# Shaping a minibinder for a DUF2846 protein

The target is a DUF2846 domain-containing protein from Cytophagales, and the sequence shown may be just one domain of it.

Target sequence: MKNKPIRKLFLIVIIFSLFSCERRKSLYIYISNESYDQKEVPINVFIDDSLYIEDTIHFSIVSNNFDSYVFKIDNGDHEVKVVTDNLIEIKEIDFPKENYLTILYRYKLLGQEGREFYKNLYGKDHGYDTVLNPKQILIGIEENQDHVMY

Its site includes a helical stretch from E113 to Y122, loops carrying Y36, F59 to F66 and K108 to L110, a few strand residues, and the chain's end, H147 to Y150. The binder has 77 residues, forming four helices after an N-terminal tail.

Starting binder: QIFFGRYGLSREDLQEVVEAEKSGDKERLIKALAKVFKAAVKAGYKEEADDFLFYMYKEADKDQRQELLKYKDAINQ

Predicted structure:
Amino acid sequence: MKNKPIRKLFLIVIIFSLFSCERRKSLYIYISNESYDQKEVPINVFIDDSLYIEDTIHFSIVSNNFDSYVFKIDNGDHEVKVVTDNLIEIKEIDFPKENYLTILYRYKLLGQEGREFYKNLYGKDHGYDTVLNPKQILIGIEENQDHVMY
Amino acid sequence: QIFFGRYGLSREDLQEVVEAEKSGDKERLIKALAKVFKAAVKAGYKEEADDFLFYMYKEADKDQRQELLKYKDAINQ
Repeated sequence: MKNKPIRKLFLIVIIFSLFSCERRKSLYIYISNESYDQKEVPINVFIDDSLYIEDTIHFSIVSNNFDSYVFKIDNGDHEVKVVTDNLIEIKEIDFPKENYLTILYRYKLLGQEGREFYKNLYGKDHGYDTVLNPKQILIGIEENQDHVMY
Repeated sequence: QIFFGRYGLSREDLQEVVEAEKSGDKERLIKALAKVFKAAVKAGYKEEADDFLFYMYKEADKDQRQELLKYKDAINQ
């Protein structure tokens, strides 16, 4: 019994299956704590009410320092919810068209040293309790990776 | 993972900032941050350069703060 045509079809199907798996897009999430005045921030990220990220994000004094996460999710619309202690931010995405997310946490106080900084360098006299950046979560969608990753 | 393509800084330059911060050696940290500041100025990121100078000032002692005042002219040029 010769089954050579069936074996060729089976091999072709396997090859197509391998190519299909290799071309699936991933969801990339990058999180940065850009808060000088809160050195550690607990962040939870939910996708469609399921917890995907539960982490403490450390402030890095080096600009553009991100923690990186990669997931496989179904195609279609998704709700991304970012939760800190007392902040909630929600973004809807159309995956895989929108597959590259940045999450920034910001909080910056003037403080006494900041008062001296602005006075000495710019001649401005601010109140000690001035908030330069209120606590906030910023969710961005990027079209491509324009940055070198290390 | 770290994004550092914006200022033309090397991985080693960014590693030095991380190691300096971890060490608790403020003079070492300010020296490493000054390199990031200068790179940001050269690349035309003036608002970010101001943030780096602000951070250096907050980390510095009184003697170091006097030296940092000279960097204002670099931002404005």

All structures and binding outcomes here come from computation rather than measurement. Each mutant is built on, and compared with, the best design so far, called the baseline. Mutations are always in the binder.

## The tail and helix 3

What follows from G to M at position 5, R to D at position 6 and E to K at position 59? Predicted affinity falls. The two tail residues give up only faint contacts. The binder's E59, however, had a hydrogen bond to the target's Y36, and the lysine instead sits near the target's K39, where like charges probably repel.

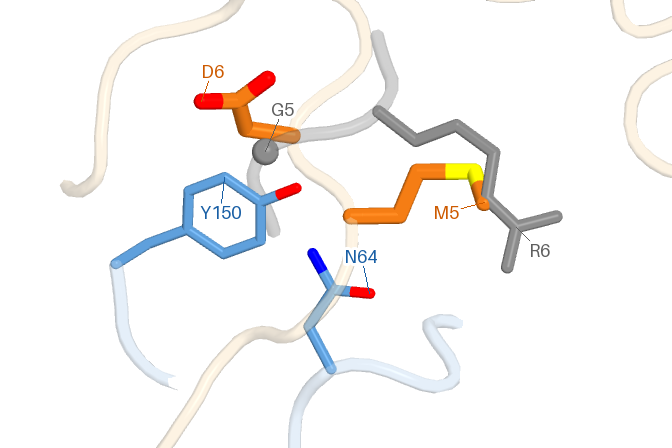
G to M at position 5 and R to D at position 6 near the target's N64 and Y150, with old side chains gray, new ones orange and target residues blue. Here and below, any dashes link polar atoms that lie close in one sampled model; the description keeps to bonds found in a majority of the models.

How does the starting design take F to L at position 54 with L to Y at position 69? It becomes a poorer predicted binder. In helix 3, the phenylalanine touched the target's K108, G114, F117, Y118 and L132, while the smaller leucine reaches only F117. In helix 4, the tyrosine trades packing on target L121 for packing and hydrogen bonding with N120. The pose also shifts, which obscures the cause.

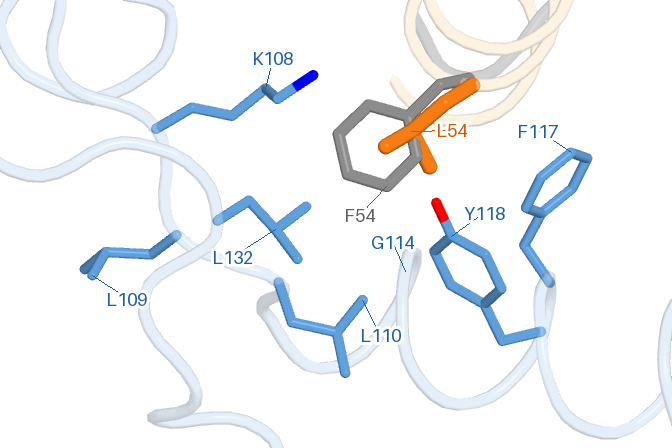
F to L at position 54, with the target's K108, F117, Y118 and L132.

What about I to P at position 2 and Y to N at position 55? The pair is predicted to be deleterious. Proline, which has no backbone NH to donate, loses the tail's light touch on the target around F66 and M149. Asparagine keeps target I61 but loses Y36, plausibly because it is too short to span both.

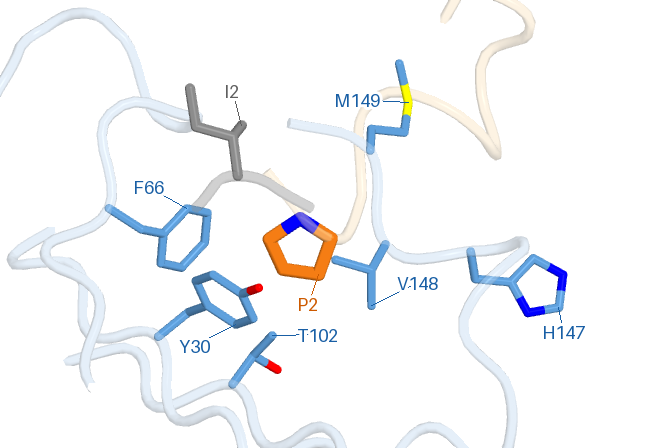
I to P at position 2, near the target's Y30, F66 and M149.

Suppose the tail takes I to W at position 2 and F to L at position 4? Predicted affinity drops. Both positions barely met the target before. Now the tryptophan packs on its Y30, S68, M149 and Y150, the leucine on N64, F66 and H147, and both form backbone hydrogen bonds. These added contacts do not explain the outcome.

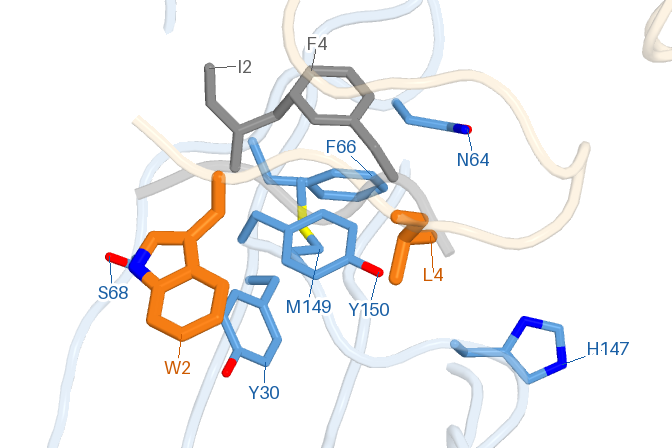
I to W at position 2 and F to L at position 4, among the target's Y30, N64, F66 and M149.

## The contacts with I61 and Y150

Where do I to T at position 2, R to E at position 11 and F to L at position 52 lead? They are predicted to destabilize the complex. Threonine only grazes the target, and leucine settles on its I61 as the pose shifts. Glutamate loses the packing that arginine made on target Y150, a ring better suited to a long, positive neighbor.

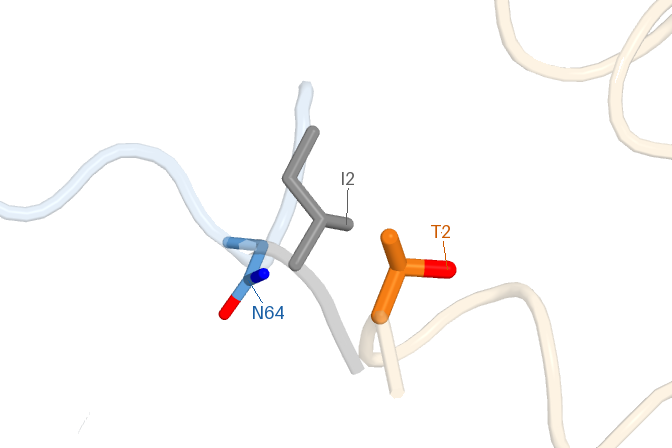
I to T at position 2, near the target's N64.

And L to D at position 29, F to L at position 52 and R to K at position 65? This mutant is a poorer predicted binder. Leucine 52 again meets target I61, but aspartate 29 loses that contact, as might be expected of a charge facing a hydrophobic side chain. At position 65, the salt bridge moves from the target's E116 to E113.

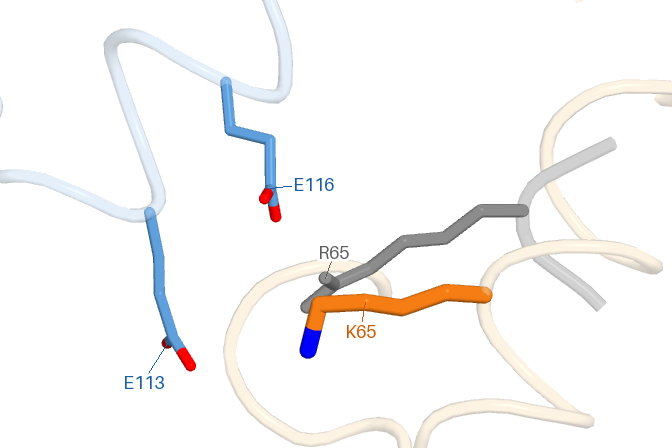
R to K at position 65, with the target's E113 and E116.

What happens with F to M at position 4 and E to M at position 21? Predicted affinity falls steeply. The phenylalanine had brushed the target's N64 and V148, and the glutamate had rested on I61. The mutant cannot be placed reliably on the target, so no new contacts can be read.

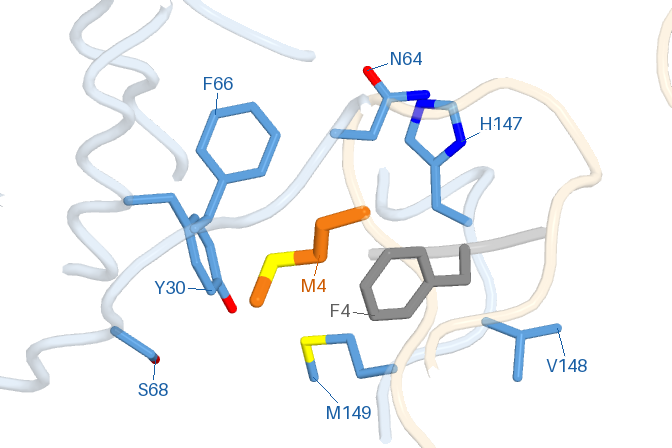
F to M at position 4, overlaid on the baseline's pose near the target's N64, F66 and V148.

How do I to E at position 2 and F to L at position 3 fare? They are predicted to be deleterious. Glutamate finds no lasting partner, and leucine only skims the target's V62, S63 and M149. The pose shifts, and since the original contacts were also faint, the reason is unclear.

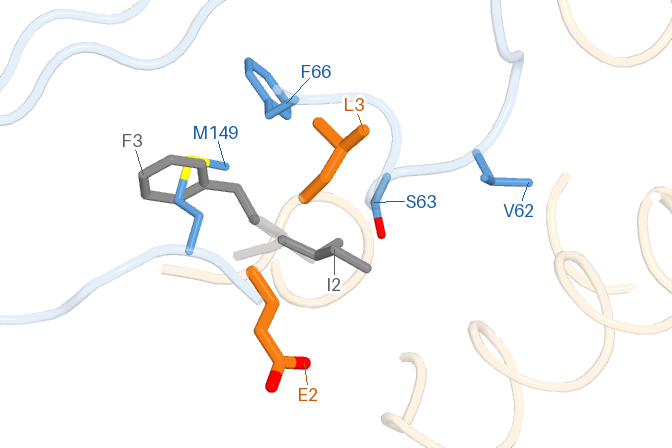
I to E at position 2 and F to L at position 3, near the target's V62, S63, F66 and M149.

What of R to K at position 11 and E to Q at position 59? Predicted affinity declines. Lysine preserves the packing on target Y150, but glutamine loses the hydrogen bond to Y36. Both replacements for the binder's E59 have lost that bond, suggesting that the tyrosine hydroxyl prefers a carboxylate.

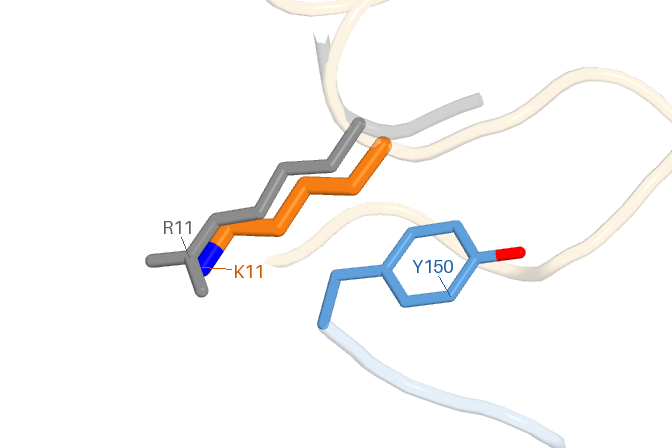
R to K at position 11, beside the target's Y150.

## The F59 to F66 loop and its neighbors

What comes of E to Q at position 21 with F to L at position 54? Predicted affinity rises, and this mutant becomes the baseline. Glutamine keeps the packing on target I61 and adds hydrogen bonds to the backbone of F59 and I61; unlike glutamate, its amide can donate as well as accept. Leucine 54 again retains only target F117. Since that mutation also appeared in a poorer mutant, glutamine is the likelier contributor, though neither is tested alone.

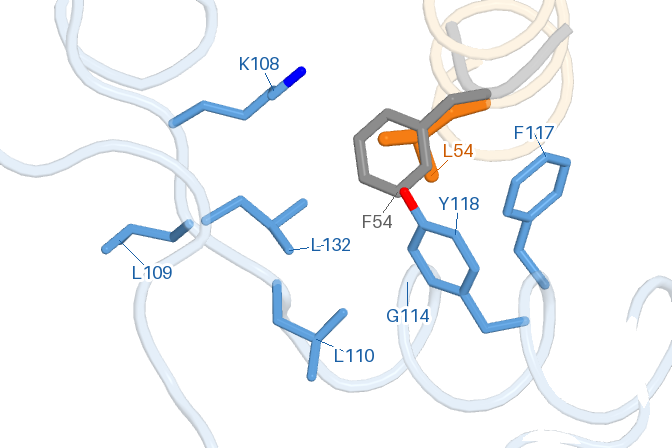
F to L at position 54, with the target's K108, G114, F117 and Y118.

On this baseline, what do I to V at position 2 and F to Y at position 52 do? They are predicted to stabilize the complex and are carried forward. Isoleucine 2 had by now settled against the target; valine keeps its backbone bond to F66 and packing on M149, but gives up Y30 and S68. Phenylalanine 52 scarcely touched the target, whereas tyrosine packs on V62 and hydrogen bonds to S63 and its backbone. The added hydroxyl seems well suited to this partly polar loop.

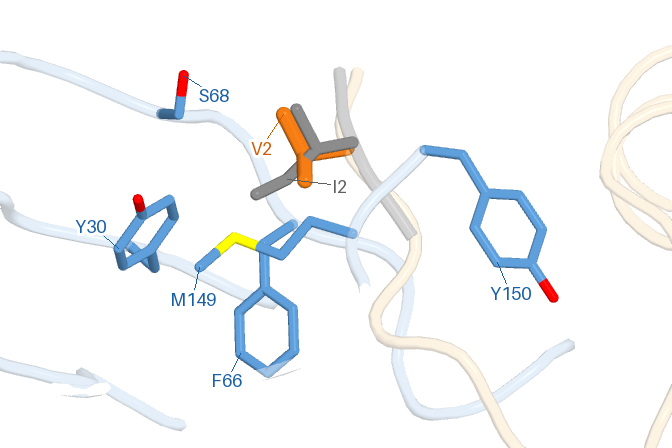
I to V at position 2, with the target's Y30, F66, S68 and M149.

Now V to I at position 2, L to K at position 54 and L to M at position 69? The result is a much poorer predicted binder. Isoleucine regains target S68, and methionine stays on L121. Lysine still lies on F117 but brings its charge close to the target's K108, a likely repulsion. The binder's Q21 also loses its hydrogen bonds to the target backbone.

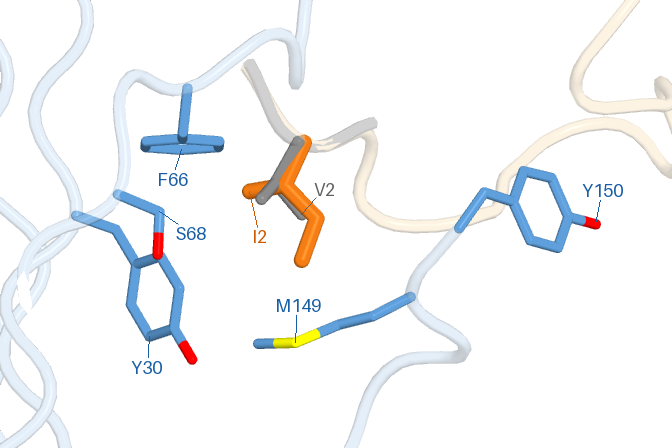
V to I at position 2, with the target's F66, S68 and M149.

What follows F to I at position 3, L to G at position 9 and R to K at position 11? Predicted affinity falls sharply. Isoleucine keeps the phenylalanine's contacts and adds target V62, while lysine stays on Y150. Position 9 loses its backbone hydrogen bond to Y150, perhaps because glycine loosens the loop. The binder's Y52 also lets go of the target's V62 and S63.

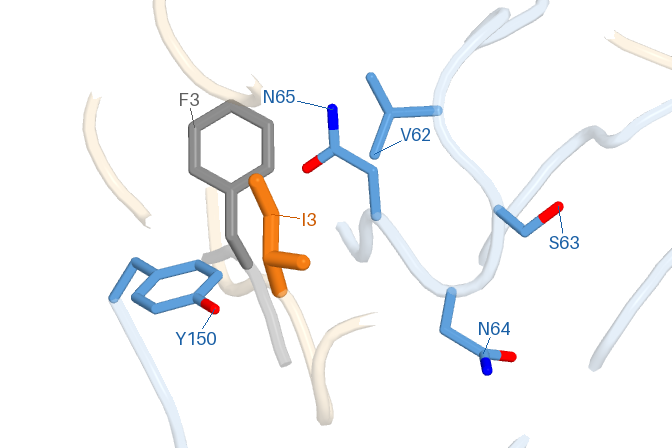
F to I at position 3, with the target's V62, N65 and Y150.

## The target's helical face and K108

How about L to E at position 29 and D to F at position 50? Together they are predicted to destabilize the complex. Phenylalanine exchanges aspartate's hydrogen bond to target Y122 for packing across F117, Y118 and Y122. Glutamate 29, like aspartate earlier, loses target I61, and the nearby bonds from the binder's Q21 vanish. That loss may outweigh the aromatic packing.

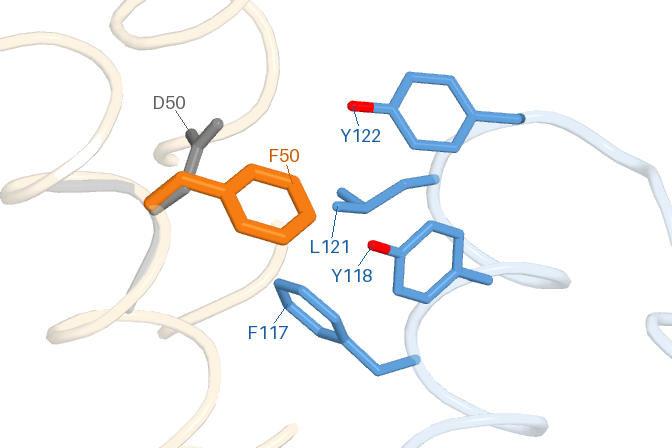
D to F at position 50, with the target's F117, Y118 and Y122.

What results from V to A at position 41, D to L at position 50 and Y to H at position 55? This is a better predicted binder, and all three mutations enter the baseline. Position 41 has no stable target contact either way. Leucine gives up the hydrogen bond to target Y122 but packs on it and on F117, a sensible match for an aromatic surface. Histidine keeps the target's Y36 and I61 and turns packing on K108 into a hydrogen bond. Their individual contributions cannot be separated.

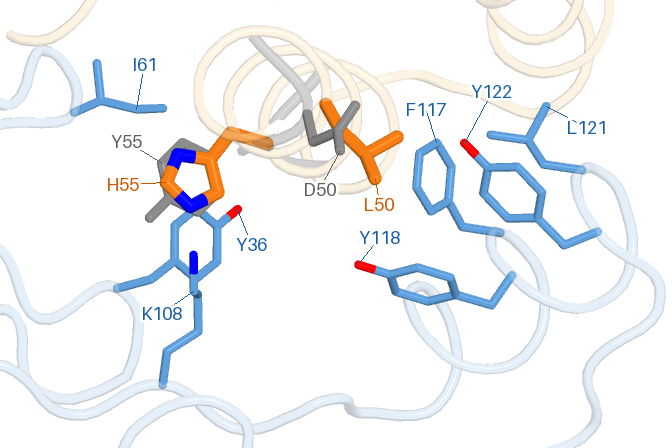
D to L at position 50 and Y to H at position 55, with the target's Y36, I61, K108, F117 and Y122.

What do V to F at position 2, L to K at position 54 and L to F at position 69 bring? They are predicted to be strongly deleterious. Phenylalanine 2 adds target Y30, and phenylalanine 69 keeps N120 and L121. Lysine 54 again approaches the target's K108, and the binder's Q21 again loses its hydrogen bonds. With both lysine 54 mutants faring so badly, charge repulsion is the leading suspect.

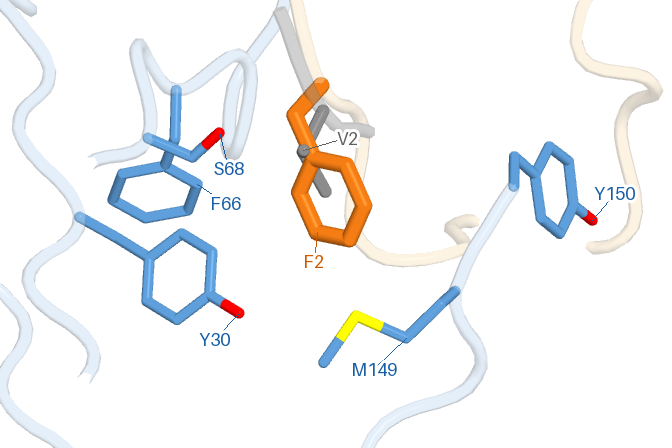
V to F at position 2, with the target's Y30, F66 and M149.

And V to R at position 2, K to E at position 58 and K to H at position 72? Predicted affinity falls. Arginine keeps valine's contacts and adds target S68. Histidine still packs on the target's L121 and Y122, but its hydrogen bond moves from the L121 backbone to Y122. Glutamate forms a salt bridge with target K108, at the cost of lysine's packing on Y36 and bonds to the L109 and L110 backbone. The binder's D51 switches from target K108 to R106, and its Q21 bonds disappear, so the new bridge probably costs more than it returns.

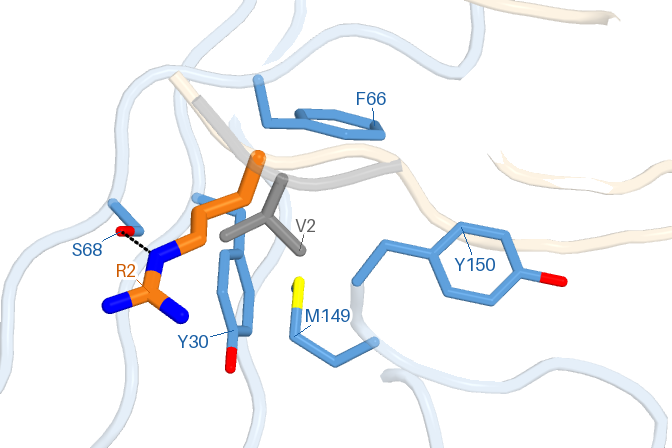
V to R at position 2, with the target's F66, S68 and M149.

## What this target wants

The best design carries V2, Q21, A41, L50, Y52, L54 and H55. It is a far better predicted binder than the start, with a confidently modelled interface.

Final binder: QVFFGRYGLSREDLQEVVEAQKSGDKERLIKALAKVFKAAAKAGYKEEALDYLLHMYKEADKDQRQELLKYKDAINQ

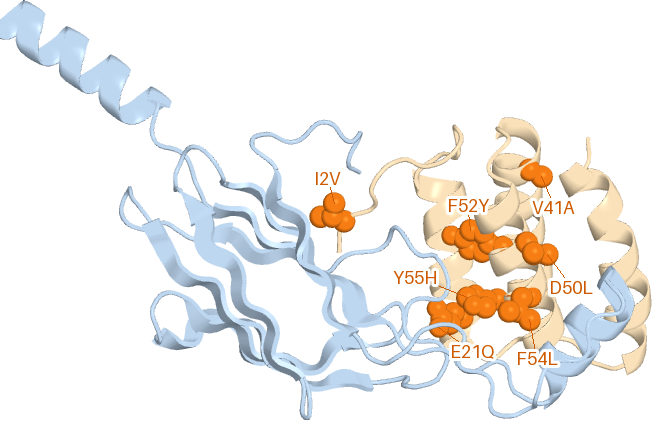
The final complex, with the target pale blue, the binder pale orange and side chains that differ from the start as orange spheres.

Around the target's I61 to S63, the predictions favor hydrophobic packing from binder positions 17, 29 and 33, joined by hydrogen bonds from glutamine 21 and tyrosine 52. On the target's F117, L121 and Y122, they favor nonpolar side chains, here leucines at 50, 53, 54 and 69. Around its Y36 and K108 to L110, the favored binder residues are D51, H55, K58 and E59. The tail pairs with the target's backbone at N64, F66, V148 and Y150, with L9 and R11 also holding Y150.

The predictions argue against lysine at 54, acidic residues at 29, glycine at 9 and replacing K58 or E59, although each was changed only alongside other mutations. They also caution against simply adding bulk: large residues at position 2 gain contacts, yet none of those mutants has higher predicted affinity.